# Side-chain changes in a nanobody directed at an ArsR family regulator

The surface covered by the nanobody centred on a short, acid-rich helix of an ArsR family transcriptional regulator from Actinomycetes. A proline and an alanine gave this helix a small nonpolar face, flanked by an N-terminal helical segment and an arginine-bearing strand.

Target sequence: MREISHPAVGDLRIVNVFHALSDPARLGIVARLLTEGEIACADFDLPFAKATRAHHFRVLRESGLIRVRWEGKHQYAAVREPDLEARFPGLADVIRQHQAEQT

Starting nanobody sequence: QVQLVESGGGLVQAGGSLRLSCAASGFTSSPPAMYWYRQAPGKEREWVAAIITSNGHTEYADSVKGRFTISRDNAKNTVYLQMNSLKPEDTAVYYCYVYDGREYWGQGTQVTVSA

Co-folded model of the target and the binder:
Amino acid sequence: MREISHPAVGDLRIVNVFHALSDPARLGIVARLLTEGEIACADFDLPFAKATRAHHFRVLRESGLIRVRWEGKHQYAAVREPDLEARFPGLADVIRQHQAEQT
Amino acid sequence: QVQLVESGGGLVQAGGSLRLSCAASGFTSSPPAMYWYRQAPGKEREWVAAIITSNGHTEYADSVKGRFTISRDNAKNTVYLQMNSLKPEDTAVYYCYVYDGREYWGQGTQVTVSA
């Protein structure tokens, strides 16, 4: 199983986080993870090819917004909530509030 | 003048328990999150556990989940790590960590788990 790299808490940068969240699909992925907790990456019903889906999760992982782990042949994603709160207090709550306002 | 001081390390046999403490002082307000990391000889420092101070949300590395518990005493600005069912691979220097505008690390406390 390949080892998955994640940026350290101290290496998170706000511009990378904003870039990752500037896409509606990625914002939606993060908002769902904040609401539901850890989810298998395959369980997101996204209208994209597998390569595009993988790109979105890679951007989110490299920004530090999510952590990804292998379990068997599936990847699971979760928001790195303590790290976001440590570096960008209140950001997770803004994302939650945004999701609650969309209907 | 910010300080993180760990304590509670020591030598314990496999299957045993230890409780680590980290006293935080010199911060103008409570840090938003508090963390435990560890570093075994010849390995990179790795994350162990974290707690969000405002709501008590906790997260754990997979290798310690179900065995370790992070907790916090808000009145004393102290974070704890209860380590149960210890294994030789848990042997490491354990560090308290806070990010609050910059990184703050404690001096570390040695935990040694003998077979």

All structures and effects on binding described here were computed by a predictive model, and none was measured in the laboratory. Residues are numbered sequentially along each chain, without an antibody numbering scheme. Mutations were always in the nanobody, and each mutant was built from and compared with the working design, the best design up to that point.

## 1. A50N and Y97W

A50 in CDR2 rested against target P82, and Y97 in CDR3 against target V9. With both mutations installed, the nanobody was predicted to be a far inferior binder, and the starting sequence remained the working design. The mutant could not be placed reliably on the target. Both side chains had grown, so crowding at either was plausible.

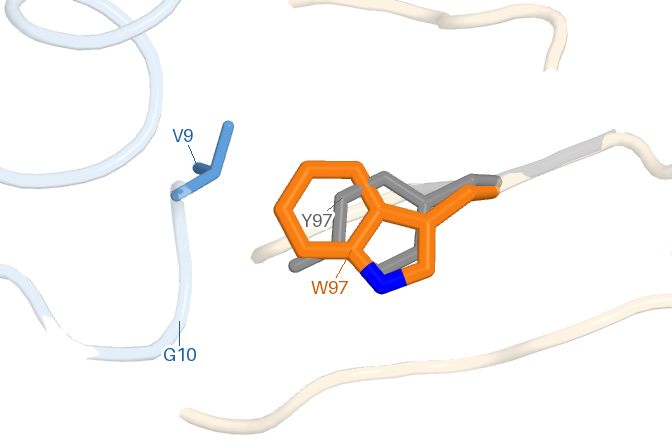
Y97W laid onto the earlier pose near target V9 and G10, with the old side chain gray, the new one orange and target residues blue. Dashes in these pictures mark polar contacts in a single prediction; some don't hold up in repeat predictions, and the text doesn't count them.

## 2. A50V

The methyl group of A50, which met the ring of target P82, was exchanged for a branched side chain. The short version for A50V: much worse predicted binding. No dependable binding mode emerged. Since valine is also nonpolar, the likely problem was size, with little room available beside P82.

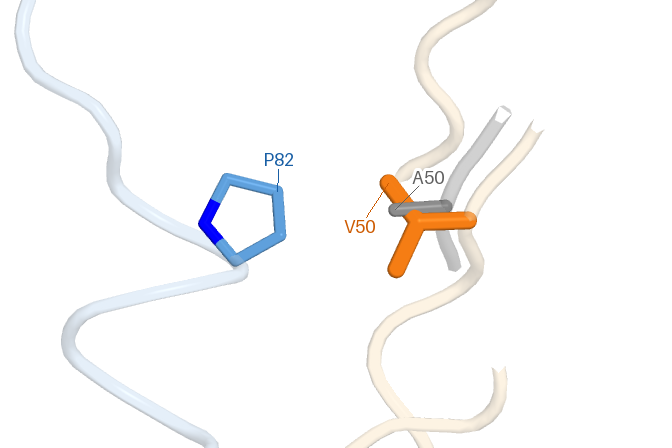
A50V beside target P82.

## 3. Y99W

Y99 in CDR3 lay against target G10, A86 and R87 and hydrogen-bonded to R87. The model suggested that Y99W severely hindered recognition of the target. The nanobody's position became uncertain. Tryptophan lacks the hydroxyl and has a wider ring system, and either difference could have spoiled the fit.

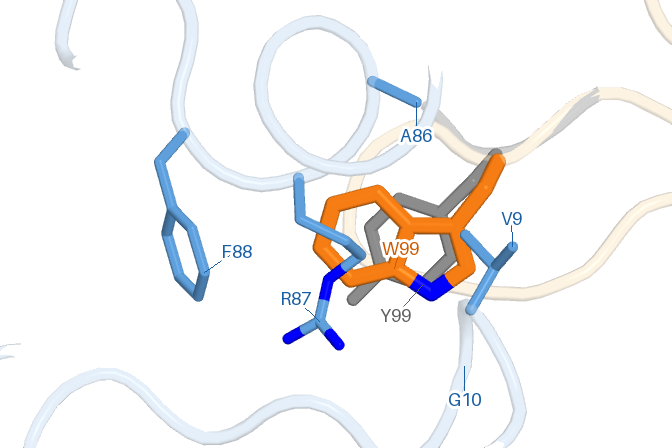
Y99W laid onto the earlier pose, with target G10, A86 and R87.

## 4. I52T

I52 in CDR2 covered target E81, P82 and E85 on the acidic helix. Predicted binding after I52T was far worse than that of the working design, with no well-defined complex. Threonine keeps the branching of isoleucine but is shorter and polar, which suggested a need for nonpolar bulk here.

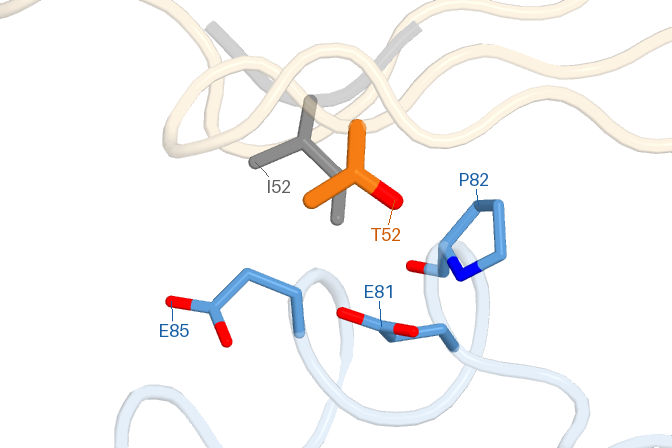
I52T facing target E81, P82 and E85.

## 5. P32G

P32 in CDR1 sat against target E85 and A86. With glycine installed, the nanobody was expected to bind far less well, and its placement was unreliable. Removing the side chain probably cost contact with the helix and may also have loosened the loop.

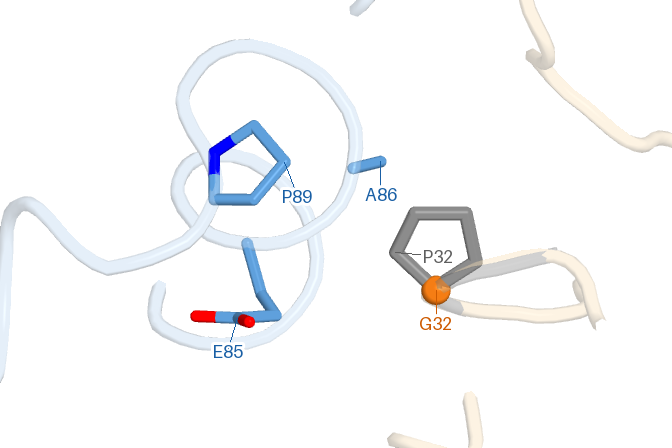
P32G superimposed on the earlier pose near target E85, A86 and P89.

## 6. Y35W and Y99R

Y35 in CDR1 touched target V9, D83 and A86, and hydrogen-bonded to the D83 side chain and the backbone of P82 and D83. Y99 met target G10, A86 and R87. In short, the pair likely made binding much worse. No credible arrangement was found. Loss of the Y35 hydroxyl and repulsion between the new arginine and target R87 were both possible causes.

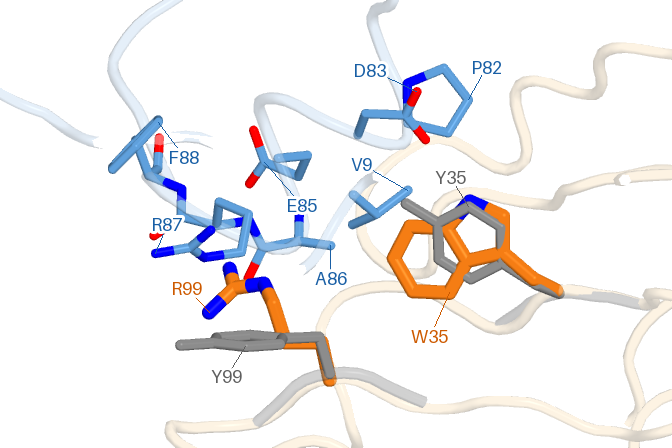
Y35W and Y99R laid onto the earlier pose among target V9, P82, D83, A86 and R87.

## 7. A33L and Y97M

A33 in CDR1 was tucked against target P82 and A86, while Y97 contacted target V9. The model indicated that these mutations greatly impaired recognition, leaving the interface unresolved. Leucine may have been too large, or flexible methionine a poor substitute for a flat ring, but the effects could not be separated.

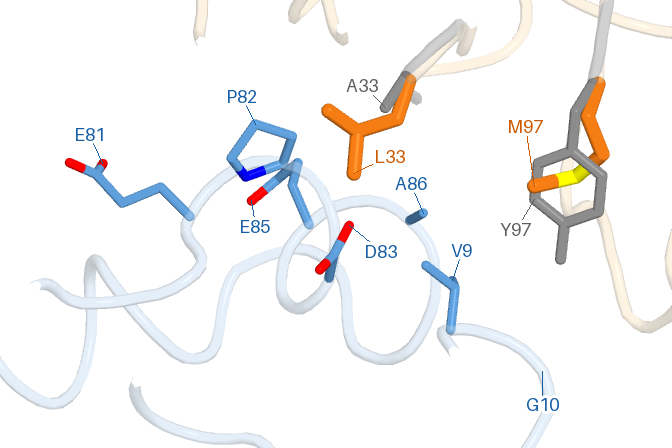
A33L and Y97M superimposed on the earlier pose, with target V9, P82 and A86.

## 8. P32M and I52Y

P32 and I52 both bordered target E85, with P32 also reaching A86 and I52 reaching E81 and P82. Computed binding after the two mutations fell far below that of the working design. The mutant had no trustworthy pose. Enlarging both residues may have overfilled the space along the helix, although either alone might have been responsible.

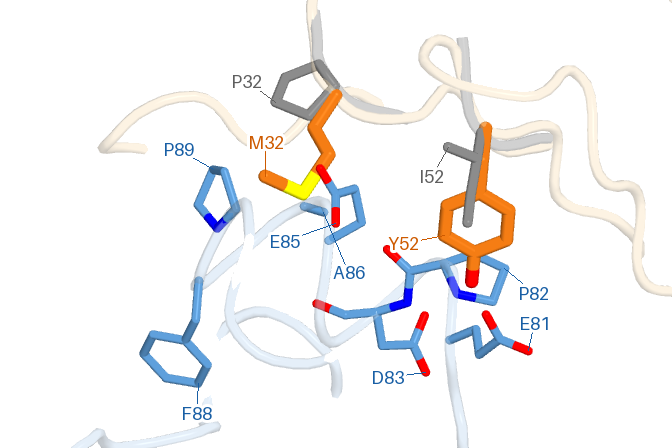
I52Y and P32M laid onto the earlier pose along target E81, P82, E85 and A86.

## 9. Y99F

This mutation removed only the hydroxyl of Y99, the residue that hydrogen-bonded to target R87 and touched G10 and A86. With Y99F installed, the nanobody was modelled as an inferior binder. It adopted a different pose, in which F99 lay against target H6, R67 and R80. The hydroxyl therefore seemed to help set the original orientation.

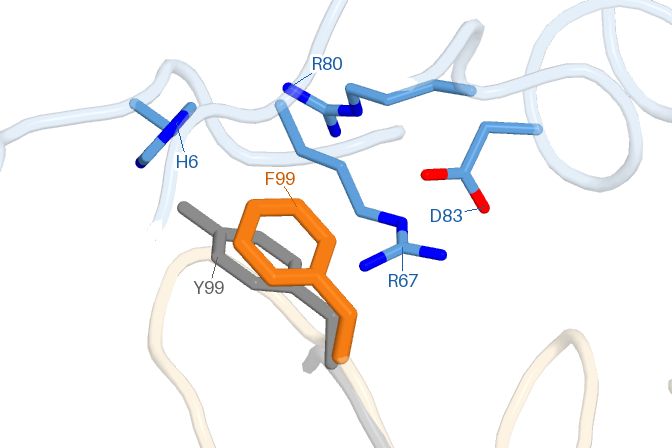
Y99F with the old binder laid onto the new pose, near target H6, R67, R80 and D83.

## 10. Y97R

The ring of Y97, which leaned on target V9, was replaced by a flexible, charged side chain. In brief, the prediction for Y97R was much poorer binding. No settled complex was obtained. Valine offers no partner for a positive charge and was probably better matched by tyrosine.

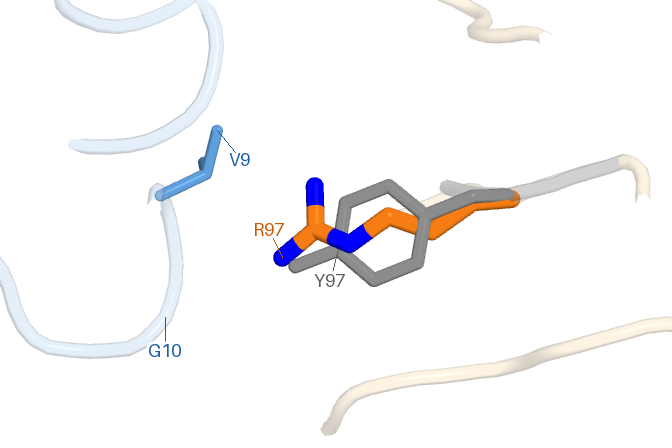
Y97R superimposed on the earlier pose beside target V9 and G10.

## 11. I52A

I52 was trimmed to a methyl group where it had spanned target E81, P82 and E85. The model suggested that I52A strongly hindered recognition, and it could not position the nanobody with confidence. Alanine adds no polar group, so lost bulk alone appeared sufficient to disrupt this contact.

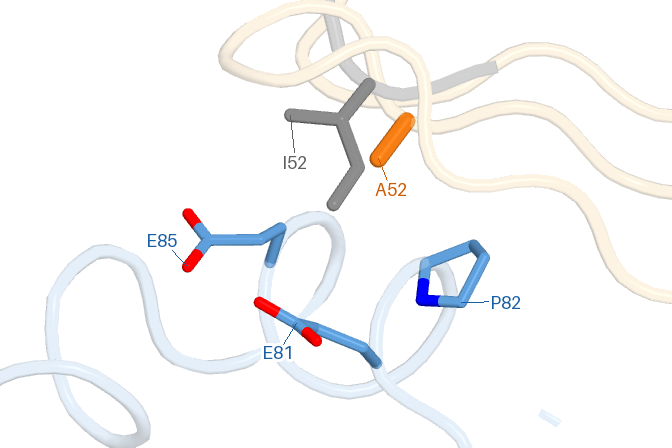
I52A opposite target E81, P82 and E85.

## 12. I52D

Aspartate took the place of I52 next to target E81, P82 and E85. Expected binding after I52D was far weaker than that of the working design, and the pose was indeterminate. Besides being shorter, as threonine and alanine were, aspartate was probably repelled by the neighbouring glutamates.

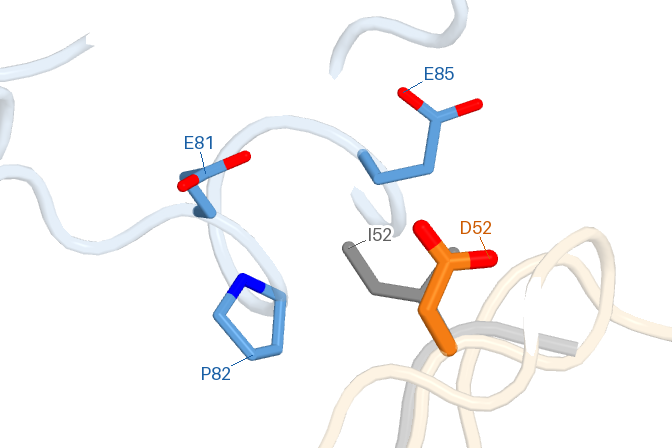
I52D laid onto the earlier pose, with target E81, P82 and E85.

## 13. D100Q and E103D

In CDR3, D100 had no consistent contact with the target, whereas E103 rested on target G10. With both mutations installed, the nanobody was predicted to be a superior binder, and it became the working design.

Q100 still made no lasting contact, and D103 only grazed G10. The gains lay elsewhere: nanobody H57 now touched target E81, and framework residue D62 formed a salt bridge with target R69. Local contacts did not explain the result. Reduced negative charge near an acidic surface or a shift in the loop may have helped, but neither mutation could be credited alone.

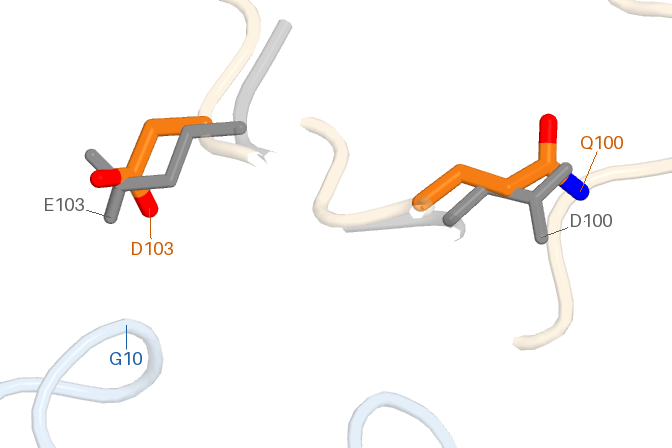
E103D and D100Q shown with target G10.

## 14. T53R and D103E

T53 in CDR2 had no persistent target contact, and D103, here returned to glutamate, only brushed target G10. The short version for this pair: likely worse binding. Neither R53 nor E103 engaged the target steadily, so the contacts gave little explanation, and the mutations were not kept.

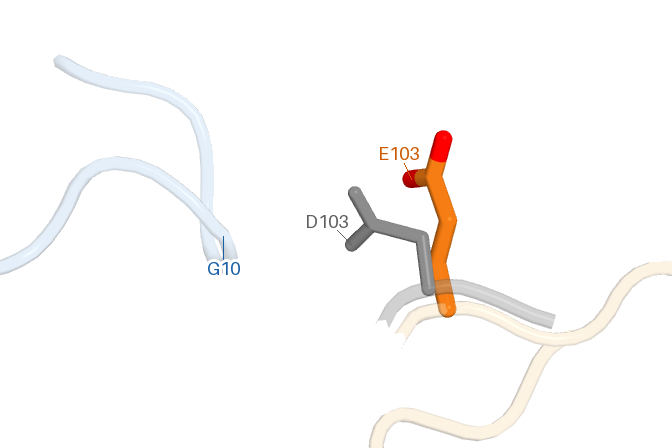
D103E near target G10.

## 15. P32L and Y35L

P32 adjoined target E85 and A86. Y35 contacted target V9, P82, D83 and A86, with hydrogen bonds to P82 and D83. According to the model, the two leucines sharply reduced recognition, and no reliable pose remained. Leucine cannot reproduce the hydrogen bonds of Y35, a plausible cause, though P32L may have contributed.

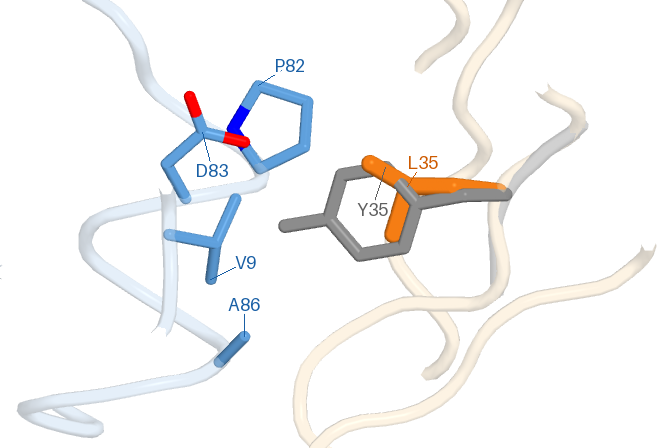
Y35L superimposed on the earlier pose among target V9, P82, D83 and A86.

## 16. I52L and D103E

I52 lay across target E81, P82 and E85, and D103 skimmed target G10. Modelled binding after these mutations was far worse than that of the working design. The complex was poorly defined. Leucine matches isoleucine in size but branches differently, so shape may have mattered, although the accompanying D103E prevented a firm assignment.

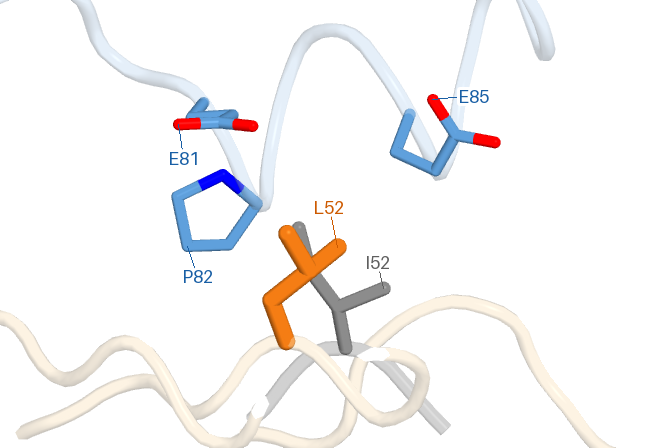
I52L beside target E81, P82 and E85.

## 17. P32W and D103Q

P32 met target E85 and A86, while D103 had only marginal contact with target G10. With tryptophan and glutamine installed, the nanobody was predicted to be a much poorer binder, lacking a convincing placement. The rigid indole may have crowded the helix, but an effect of D103Q could not be excluded.

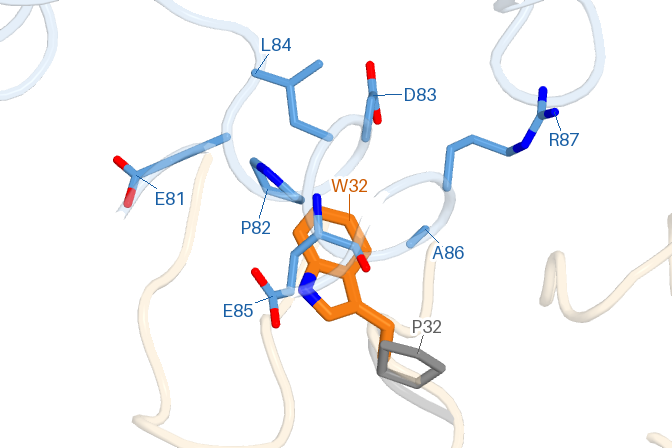
P32W laid onto the earlier pose along target residues E81 to R87.

## 18. P32R

P32, in contact with target E85 and A86, was changed to arginine. In short, P32R gave better predicted binding, and it was carried into the working design. R32 formed a salt bridge with E85 and reached target P89, giving up the contact with A86. Its long, flexible stem probably preserved packing while bringing a positive charge to the acidic helix.

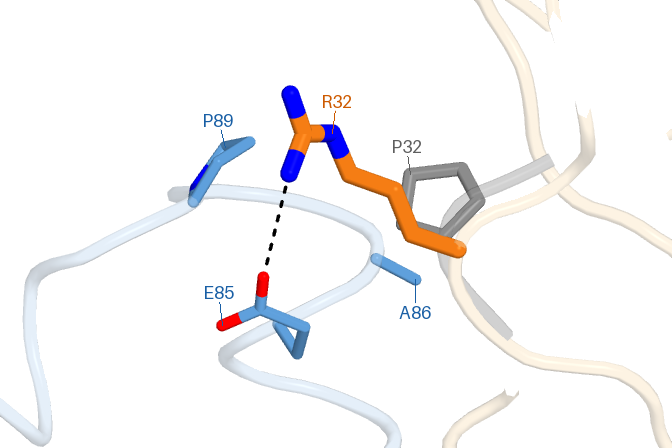
P32R with target E85, A86 and P89.

## 19. R32G and Y99F

R32 paired with target E85 and touched P89. Y99 lay against target G10 and R87, by now without its hydrogen bond. The model suggested that these mutations severely hindered recognition, and neither was kept.

G32 scarcely reached E85 and A86, the salt bridge was gone, and nanobody W47 lost contact with target R67. F99 retained the contacts of tyrosine. This pattern pointed toward R32G, but Y99F had been unfavourable alone and may have shared responsibility.

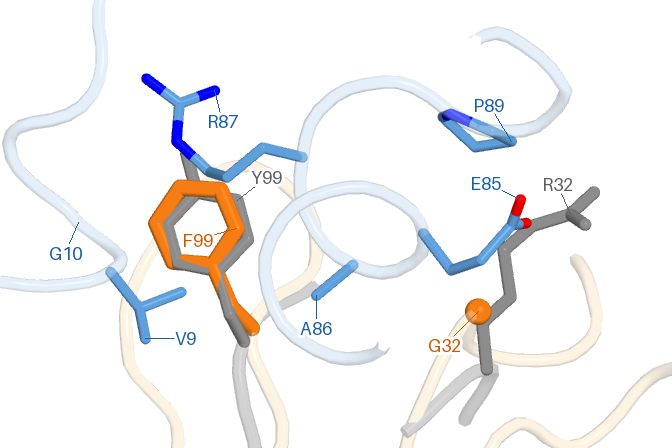
Y99F and R32G with target G10, E85, A86, R87 and P89.

## The final design and the preferences of the target

The best design was mutant 18, which carried P32R, D100Q and E103D. It had a confidently modelled interface and was predicted to bind far better than the starting nanobody.

Final sequence: QVQLVESGGGLVQAGGSLRLSCAASGFTSSPRAMYWYRQAPGKEREWVAAIITSNGHTEYADSVKGRFTISRDNAKNTVYLQMNSLKPEDTAVYYCYVYQGRDYWGQGTQVTVSA

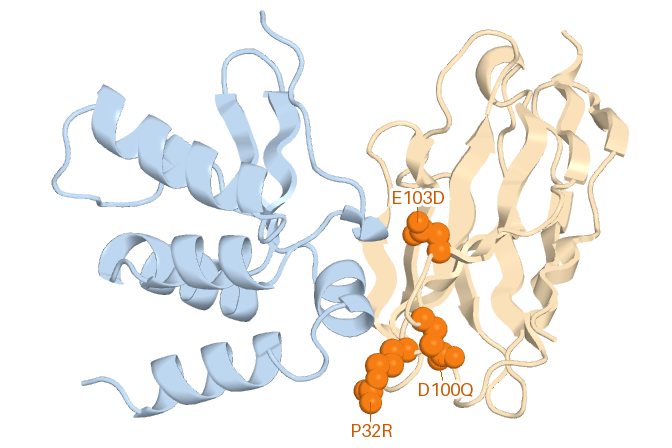
The whole final complex, with the target pale blue, the nanobody pale orange and side chains that differ from the start as orange spheres.

The predictions favoured a close fit around target P82, made by small residues at nanobody positions 33 and 50, isoleucine at 52, and a tyrosine at 35 that hydrogen-bonded to D83 and the adjoining backbone. Tyrosine was also preferred at 97, against target V9, and at 99, against G10 and R87. The evidence for 33 and 35 came only from paired mutations.

Around this core, the favoured design matched opposite charges: nanobody R32 with target E85, E59 with R67, and D62 with R69. Q100 and D103 were favoured as a pair despite having little direct contact. The predictions argued against added bulk beside P82, smaller or polar residues at 52, glycine at 32, and replacement of the interface tyrosines.